# Mutational analysis of a minibinder against THEM4

The starting design was a 68-residue minibinder with three strands and a helix, and it had no well-defined position on its target, acyl-coenzyme A thioesterase THEM4 from the Terrabacteria group.

Target sequence: MTSEAAAAAGAAIETPEGRFEFAPHNCFACGTLNAGGLGLTLHVEPGRSWTELALDRRFEGWDGIVHGGILCTILDEVMAWALVGGDDWGVTARMNVDFRRPVEVGAPIRAEGWITRSRRRVVDTAGRIIDPATGTELASATGVFVAVDPARKQDLRARYAYRPADPAEPADGSVR

Starting binder sequence: GRTVYTMRAYVVNNTLVADLIGDDGLIVLRFVKEPDPDDPDRPPTRAEFRRFRALARRAFARMGFPIR

A model of the two together, with the target as the first chain:
Amino acid sequence: MTSEAAAAAGAAIETPEGRFEFAPHNCFACGTLNAGGLGLTLHVEPGRSWTELALDRRFEGWDGIVHGGILCTILDEVMAWALVGGDDWGVTARMNVDFRRPVEVGAPIRAEGWITRSRRRVVDTAGRIIDPATGTELASATGVFVAVDPARKQDLRARYAYRPADPAEPADGSVR
Amino acid sequence: GRTVYTMRAYVVNNTLVADLIGDDGLIVLRFVKEPDPDDPDRPPTRAEFRRFRALARRAFARMGFPIR
């Protein structure tokens, strides 16, 4: 648990229905407690996710070009979020990335991830990074995610969950 | 086994909130709908709250978390 003075909001994902929030955490990709992280805002639908951003010089590899490892992190994240909605929490077992074109610092990009096949405890995914103006594919990936054991899942849920807070004042005619 | 979830909806600072609660009592996920940006100080009505509860249940179900 990090200092409460340092963070206020939980990590968020956007859906057509509204915003889902997870407890604040230190994920390099989407965690609100990680000041050095990417700060991704994920948009999620069943079986797919995406994010849009422009990466600044902190993430530079070769002069003016975003580091390939940062792109791998973004691809891993969007592929992982494509799994959201299942009862199992998955960890990355394998990822393959093809880098098609350089991604320039400051250039807008769109990253997308989706499920290609789901089997019991194994989920196959794909992802891509595109130039949102032209649709040109800048990078692509495949990933394999494996569900964690039930005991480890329980531990992770406890670590990343809010405790129920004192009830807020409900609107007139509150329900339960 | 199947995890059974419950949902608790409420209002905080005119924001509609629904907590998804697992069988261990922990909040697994929170669904939020911000107030109308054109009228942010107006509290949600009873009808709006009911609609939000229905929306949140559908949203959680679509994400793979069916509510009891």
């Amino acid at each position: 648990m990090t200092s409460e003075a340092a963070a206020a909001a939980g990590a968020a994902i956007e859906t057509p229905e509204g915003r889902f929030e997870f407890a604040p955490h230190n994920c390099f990709a989407c965690g609100t407690l990680n000041a050095g992280g990417l700060g991704l805002t994920l948009h999620v639908e069943p079986g797919r996710s995406w994010t849009e951003l422009a990466l600044d010089r902190r993430f530079e590899g070769w002069d003016g070009i975003v580091h390939g490892g940062i792109l791998c992190t973004i691809l891993d994240e969007v592929m992982a979020w494509a799994l959201v909605g299942g009862d199992d929490w998955g960890v990355t077992a394998r990822m393959n990335v093809d880098f098609r074109r350089p991604v320039e610092v400051g250039a807008p990009i769109r990253a997308e991830g989706w499920i290609t096949r789901s089997r019991r405890r194994v989920v196959d995914t794909a992802g891509r990074i595109i130039d949102p103006a032209t649709g040109t594919e800048l990078a692509s990936a495949t990933g394999v995610f494996v569900a964690v054991d039930p005991a480890r899942k329980q531990d992770l849920r406890a670590r990343y969950a809010y405790r129920p807070a004192d009830p807020a004042e409900p609107a007139d005619g509150s329900v339960r | 086994g199947r995890t059974v979830y419950t949902m608790r909806a409420y209002v905080v600072n005119n924001t509609l909130v629904a907590d998804l609660i697992g069988d261990d009592g922990l909040i697994v996920l929170r669904f939020v709908k911000e107030p109308d940006p054109d009228d942010p100080d107006r509290p949600p009505t009873r009808a709006e709250f009911r609609r939000f509860r229905a929306l949140a249940r559908r949203a959680f179900a679509r994400m793979g978390f069916p509510i009891r």

All structures and binding effects were predicted by a model, and experiments might show something different. Each mutant was built from and compared with the parent, the best design up to that point.

## The binder's strands and other positions

V11->F/L26->R was a poorer predicted binder than the starting design. It enlarged a side chain in the first strand and put a charge in place of a loop leucine. Neither design could be placed reliably, so no contacts explained the loss.

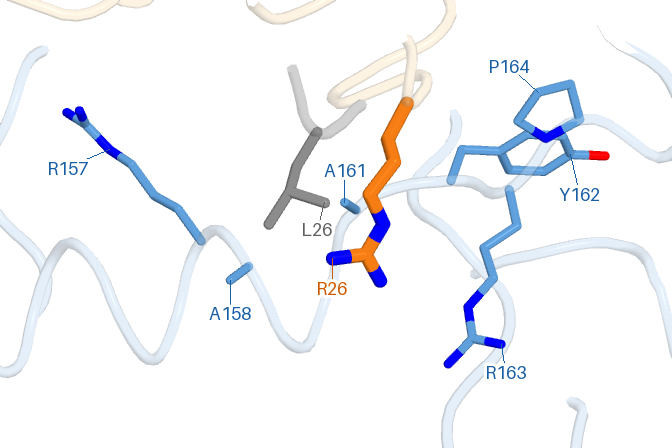
L26->R, with the old side chain in gray, the new one in orange, and target residues including R157, A158, A161 and Y162 in blue. Here and below, any dashes link polar atoms that lie close in one sampled model; the description keeps to bonds found in a majority of the models.

R8->S/V12->Y left predicted affinity about the same and was not retained. Removing a charge and adding an aromatic ring in the first strand did not settle where the binder sat.

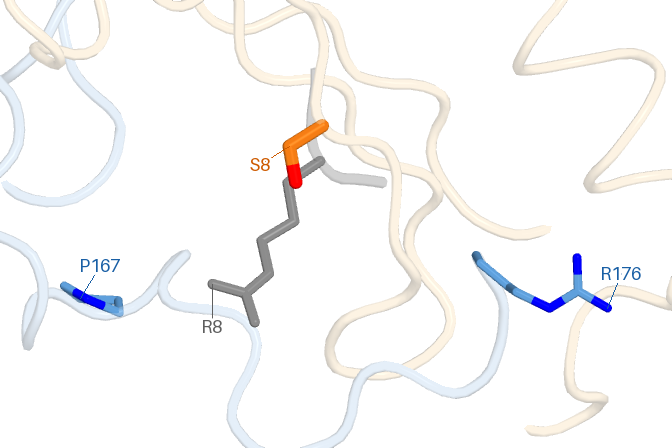
R8->S with target residues P167 and R176.

L26->Q/F31->Y/M63->T was predicted to weaken binding. The mutations made a loop, the third strand and the helix more polar. Useful hydrophobic surface may have been lost, although the binder's placement remained uncertain.

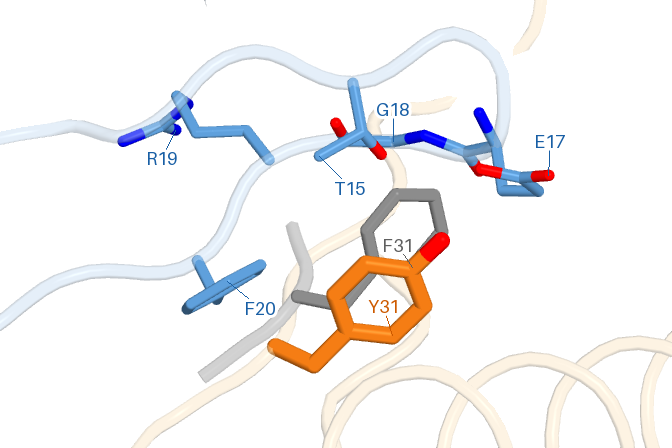
F31->Y with target residues T15, E17, G18, R19 and F20.

With R30->V, predicted affinity was lower. Valine generally suits strands, but replacing this third-strand arginine yielded no defined interface from which to read a cause. The starting design remained the parent.

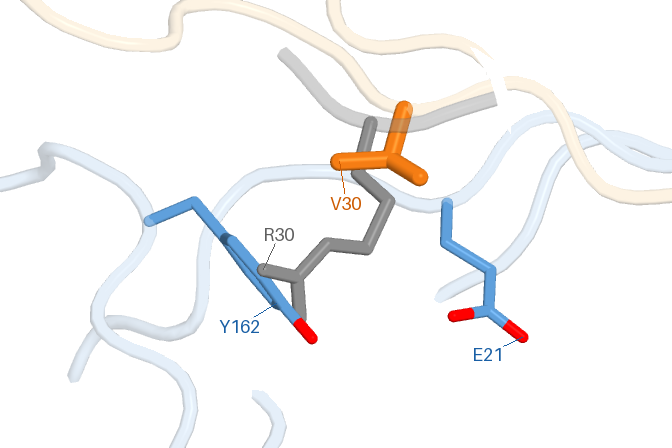
R30->V with target residues E21 and Y162.

## The helix face and flanking loops

V17->R/L55->Q/M63->L was a better predicted binder and became the parent. The binder now took up a defined position. In its helix, Q55 hydrogen-bonded to the backbone of target E17, which a leucine side chain cannot do, and L63 lay against target T15 and F20. Binder R17, in the second strand, made no consistent contact. The helix mutations were thus the likelier contributors, though none of the three was tested alone.

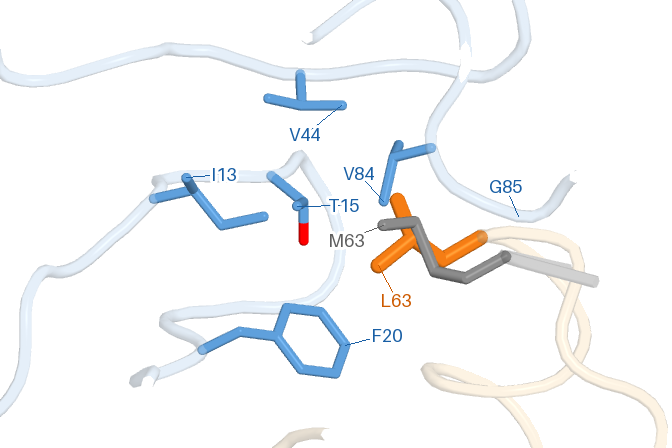
M63->L with target residues including T15, F20 and V84.

G22->A/F65->Y was predicted to strengthen binding, and both loop mutations were carried forward. Binder G22 had only grazed target R157, whereas alanine, with its added methyl, rested against it. Binder Y65 preserved the phenylalanine's contacts with target V84 and G85 and added a hydrogen bond to the G85 backbone. Either addition could have helped.

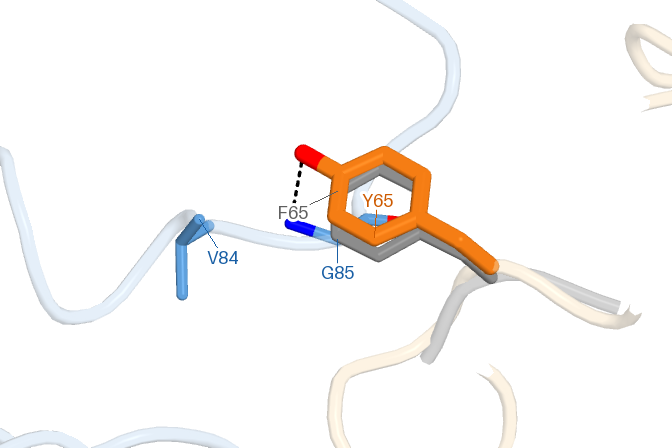
F65->Y with target residues V84 and G85.

For L26->R/F49->Y/L63->G, predicted affinity was far lower, and the binder lost its defined position. In the parent, L26 had lain against target R157, A158 and A161, F49 against target G173, and L63 against target F20 and V84. Glycine removed a hydrophobic side chain and tends to loosen helices, while arginine would bring a like charge toward target R157. Both were plausible causes, but neither could be separated from F49->Y.

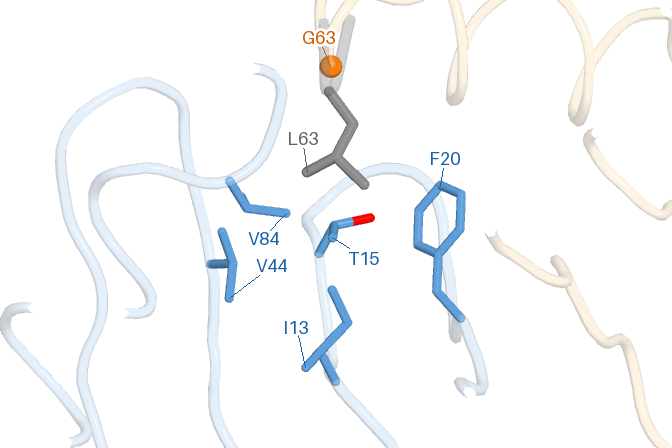
L63->G, laid onto the parent's pose, with target residues including F20, V44 and V84.

F49->N/A59->K was a much poorer predicted binder, with no reliable placement. Binder F49 had contacted target G173, and the small A59 had fitted against target E17 and F20. Although lysine might have paired with that glutamate, it may have been too long for the space. Loss of the aromatic ring at position 49 could also have mattered.

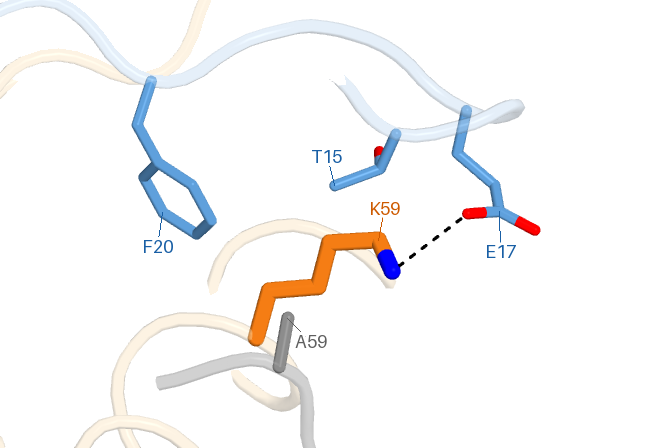
A59->K with target residues T15, E17 and F20.

T3->P/A59->V was predicted to weaken binding greatly and left the interface undefined. Binder T3, in the N-terminal loop, had hydrogen-bonded to target D87 through both backbone and side chain, and proline has neither an amide hydrogen nor a hydroxyl. Valine may also have crowded target E17 and F20, although neither enlargement of A59 was tested in isolation.

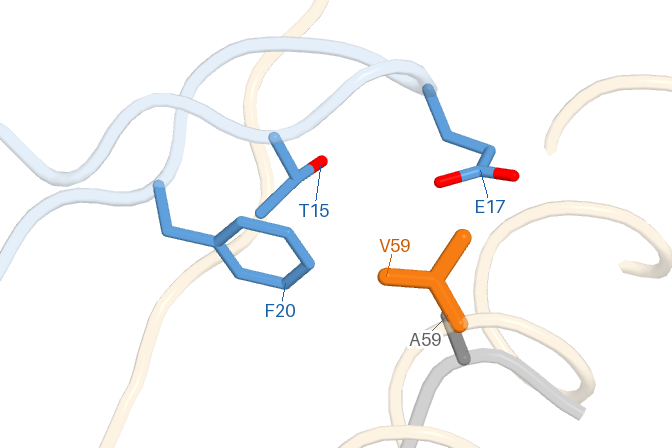
A59->V with target residues T15, E17 and F20.

L63->F/Y65->Q had much lower predicted affinity and no dependable docking position. The parent's L63 and Y65 had together covered a largely nonpolar patch formed by target F20, V84 and G85. A bulkier ring at 63 may have fitted badly, and glutamine at 65 gave up an aromatic surface.

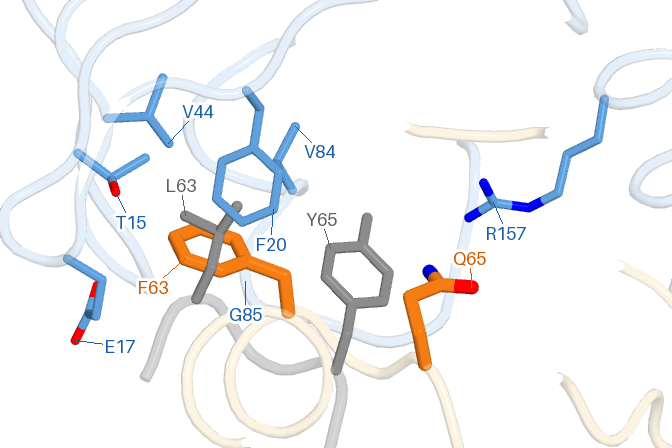
L63->F/Y65->Q with target residues including F20, V84, G85 and R157.

## The terminal loops and the interface's surroundings

T3->K/Y65->L was a poorer predicted binder. Binder K3 still touched target D87, but it lost the threonine's hydrogen bonds and brought positive charge near target K153 and R157. Binder L65 only brushed target G85, giving up the tyrosine's packing and hydrogen bond. A new backbone hydrogen bond between binder L63 and target G85 apparently did not compensate.

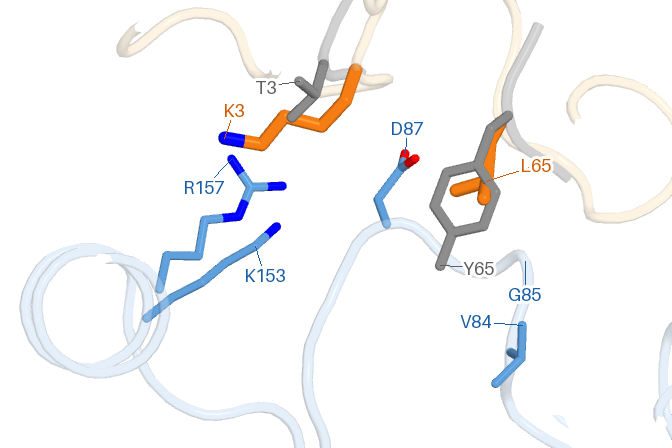
T3->K/Y65->L with target residues V84, G85, D87, K153 and R157.

With L20->A/A47->D, predicted affinity was higher, and this mutant became the parent. Neither position 20 in the second strand nor 47 in the helix contacted the target consistently, before or after. Elsewhere, binder D23 lost its salt bridge to target R157, and binder Y65 lost its packing against target V84. The contacts did not explain the gain, which may have arisen within the binder's own fold.

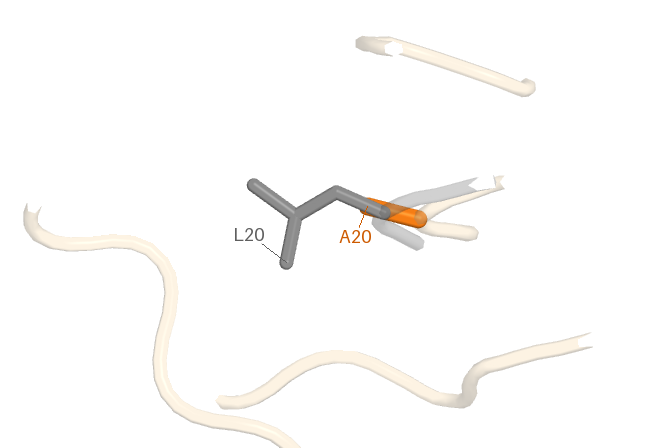
L20->A, with no target residue close enough to be drawn.

T3->I was predicted to strengthen binding and was retained. In this parent, T3 made only glancing contact with target R157, whereas isoleucine settled against Q154 in the same target helix. The binder shifted, so that its G64 backbone and Y65 both hydrogen-bonded to target R157, with Y65 also lying against that arginine. Binder L63 moved off target V84. The larger nonpolar side chain appeared to favor an orientation that engaged this helix more fully.

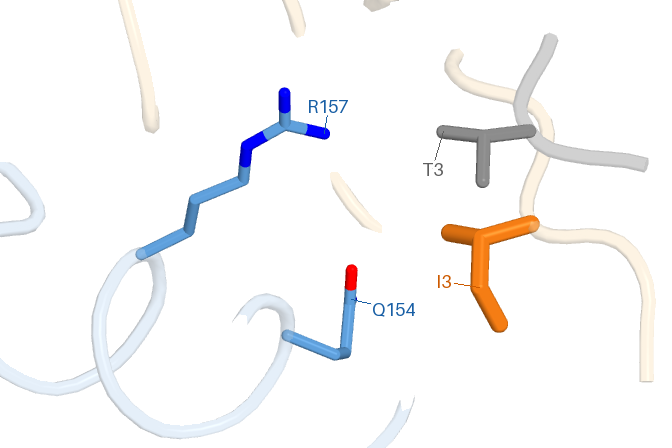
T3->I with target residues Q154 and R157.

I3->L was a far poorer predicted binder. Leucine gave up the packing against target Q154 and scarcely reached target K153. The binder moved, and its Y5, G64 and Y65 all lost their hydrogen bonds to target R157. In exchange, binder D24 hydrogen-bonded to target Q154 and binder L63 returned to target V84. Because leucine and isoleucine are isomers, shape seemed to matter here beyond hydrophobicity.

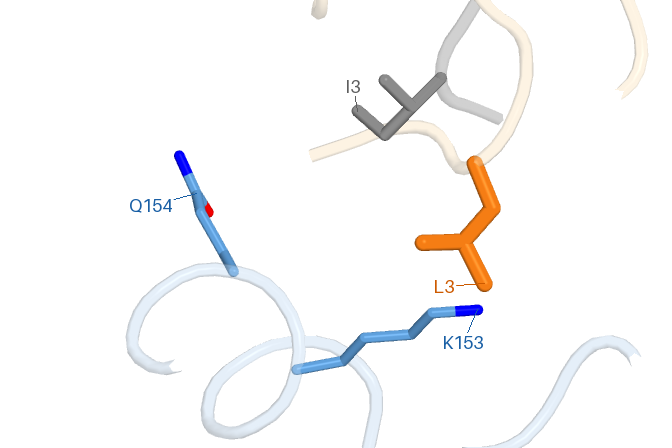
I3->L with target residues K153 and Q154.

Y65->V sharply lowered predicted affinity. Tyrosine had offered target R157 both a ring and a hydrogen bond, while valine made no lasting contact. As the binder shifted, I3 left target Q154, and binder Y5 and G64 lost their hydrogen bonds to target R157. New contacts of binder V28 with target R157, and of binder L63 with target V84 and G85, did not make up the loss. Together with I3->L, this suggested that the two terminal loops supported the same orientation.

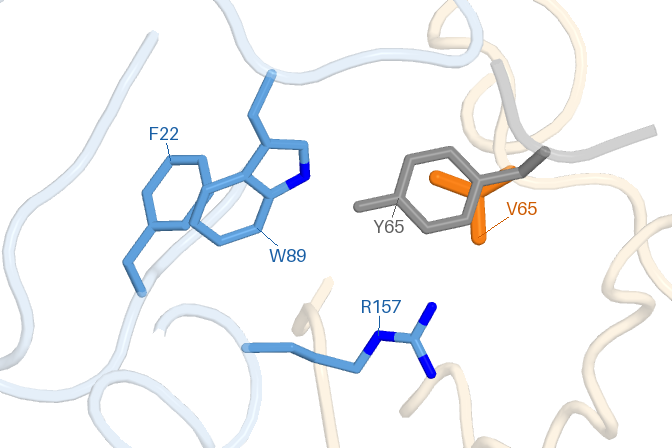
Y65->V with target residues F22, W89 and R157.

## The third strand and its preceding loop

I27->M/V32->Q was predicted to weaken binding severely, leaving no well-defined complex. Binder I27 had lain against target Y162 and binder V32 against target R19 and E21, and they had formed backbone-to-backbone hydrogen bonds with Y162 and R19, respectively. Beta-branched residues favor an extended backbone, so their more flexible replacements may have loosened this pairing. The two effects were not separated.

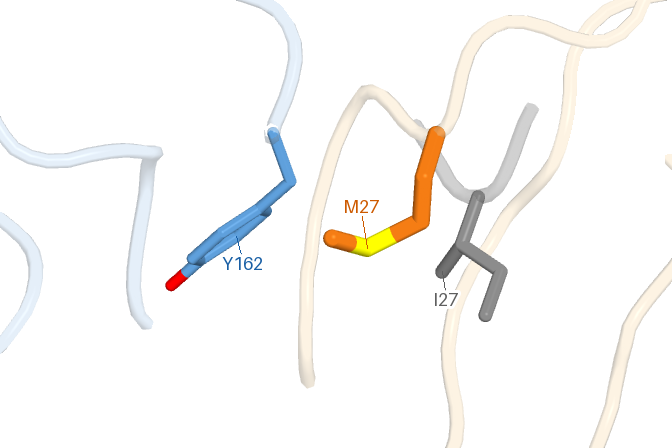
I27->M with target residue Y162.

## The interface as a whole

The best design was the T3->I mutant, which carried T3->I/V17->R/L20->A/G22->A/A47->D/L55->Q/M63->L/F65->Y relative to the start. It was a far better predicted binder than the starting design, and its interface was modelled with confidence.

Final binder sequence: GRIVYTMRAYVVNNTLRADAIADDGLIVLRFVKEPDPDDPDRPPTRDEFRRFRAQARRAFARLGYPIR

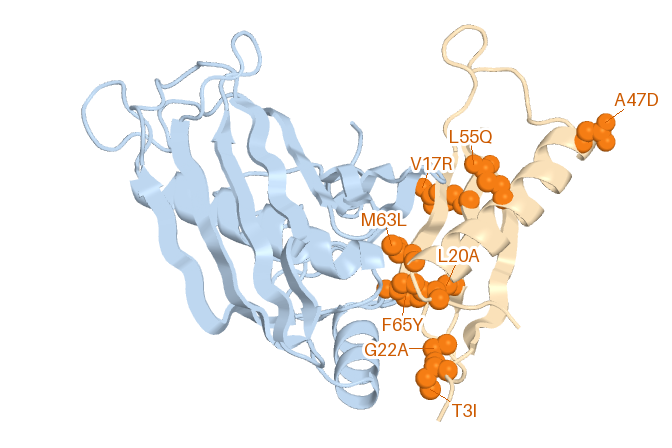
The final complex, with the target in pale blue, the binder in pale orange, and side chains that differ from the start as orange spheres.

The predictions favored a binder that engaged three regions. The first was target F20, surrounded by the hydrophobic binder residues L29, F31, A59, F60 and L63. At its rim, binder Q55 hydrogen-bonded to the backbone of target E17, and binder R62 formed a salt bridge with that glutamate. The second was exposed target backbone at R19, E21 and Y162, paired with binder V32, R30 and I27, respectively. The third was the target helix bearing Q154, R157 and A158. There, binder I3 met Q154, binder L26 covered A158 and nearby A161, and binder Y5, G64 and Y65 hydrogen-bonded to R157.

Single mutations gave the clearest predicted preferences: isoleucine over threonine or leucine at binder position 3, tyrosine over valine at 65 and, in the starting design, arginine over valine at 30. Combined mutations suggested keeping a small residue at 59, leucine at 63 and beta-branched residues at 27 and 32. With the same uncertainty, the predictions disfavored positive charge at 3 or 26, near target R157, and changes that stripped or crowded the hydrophobic contacts around target F20.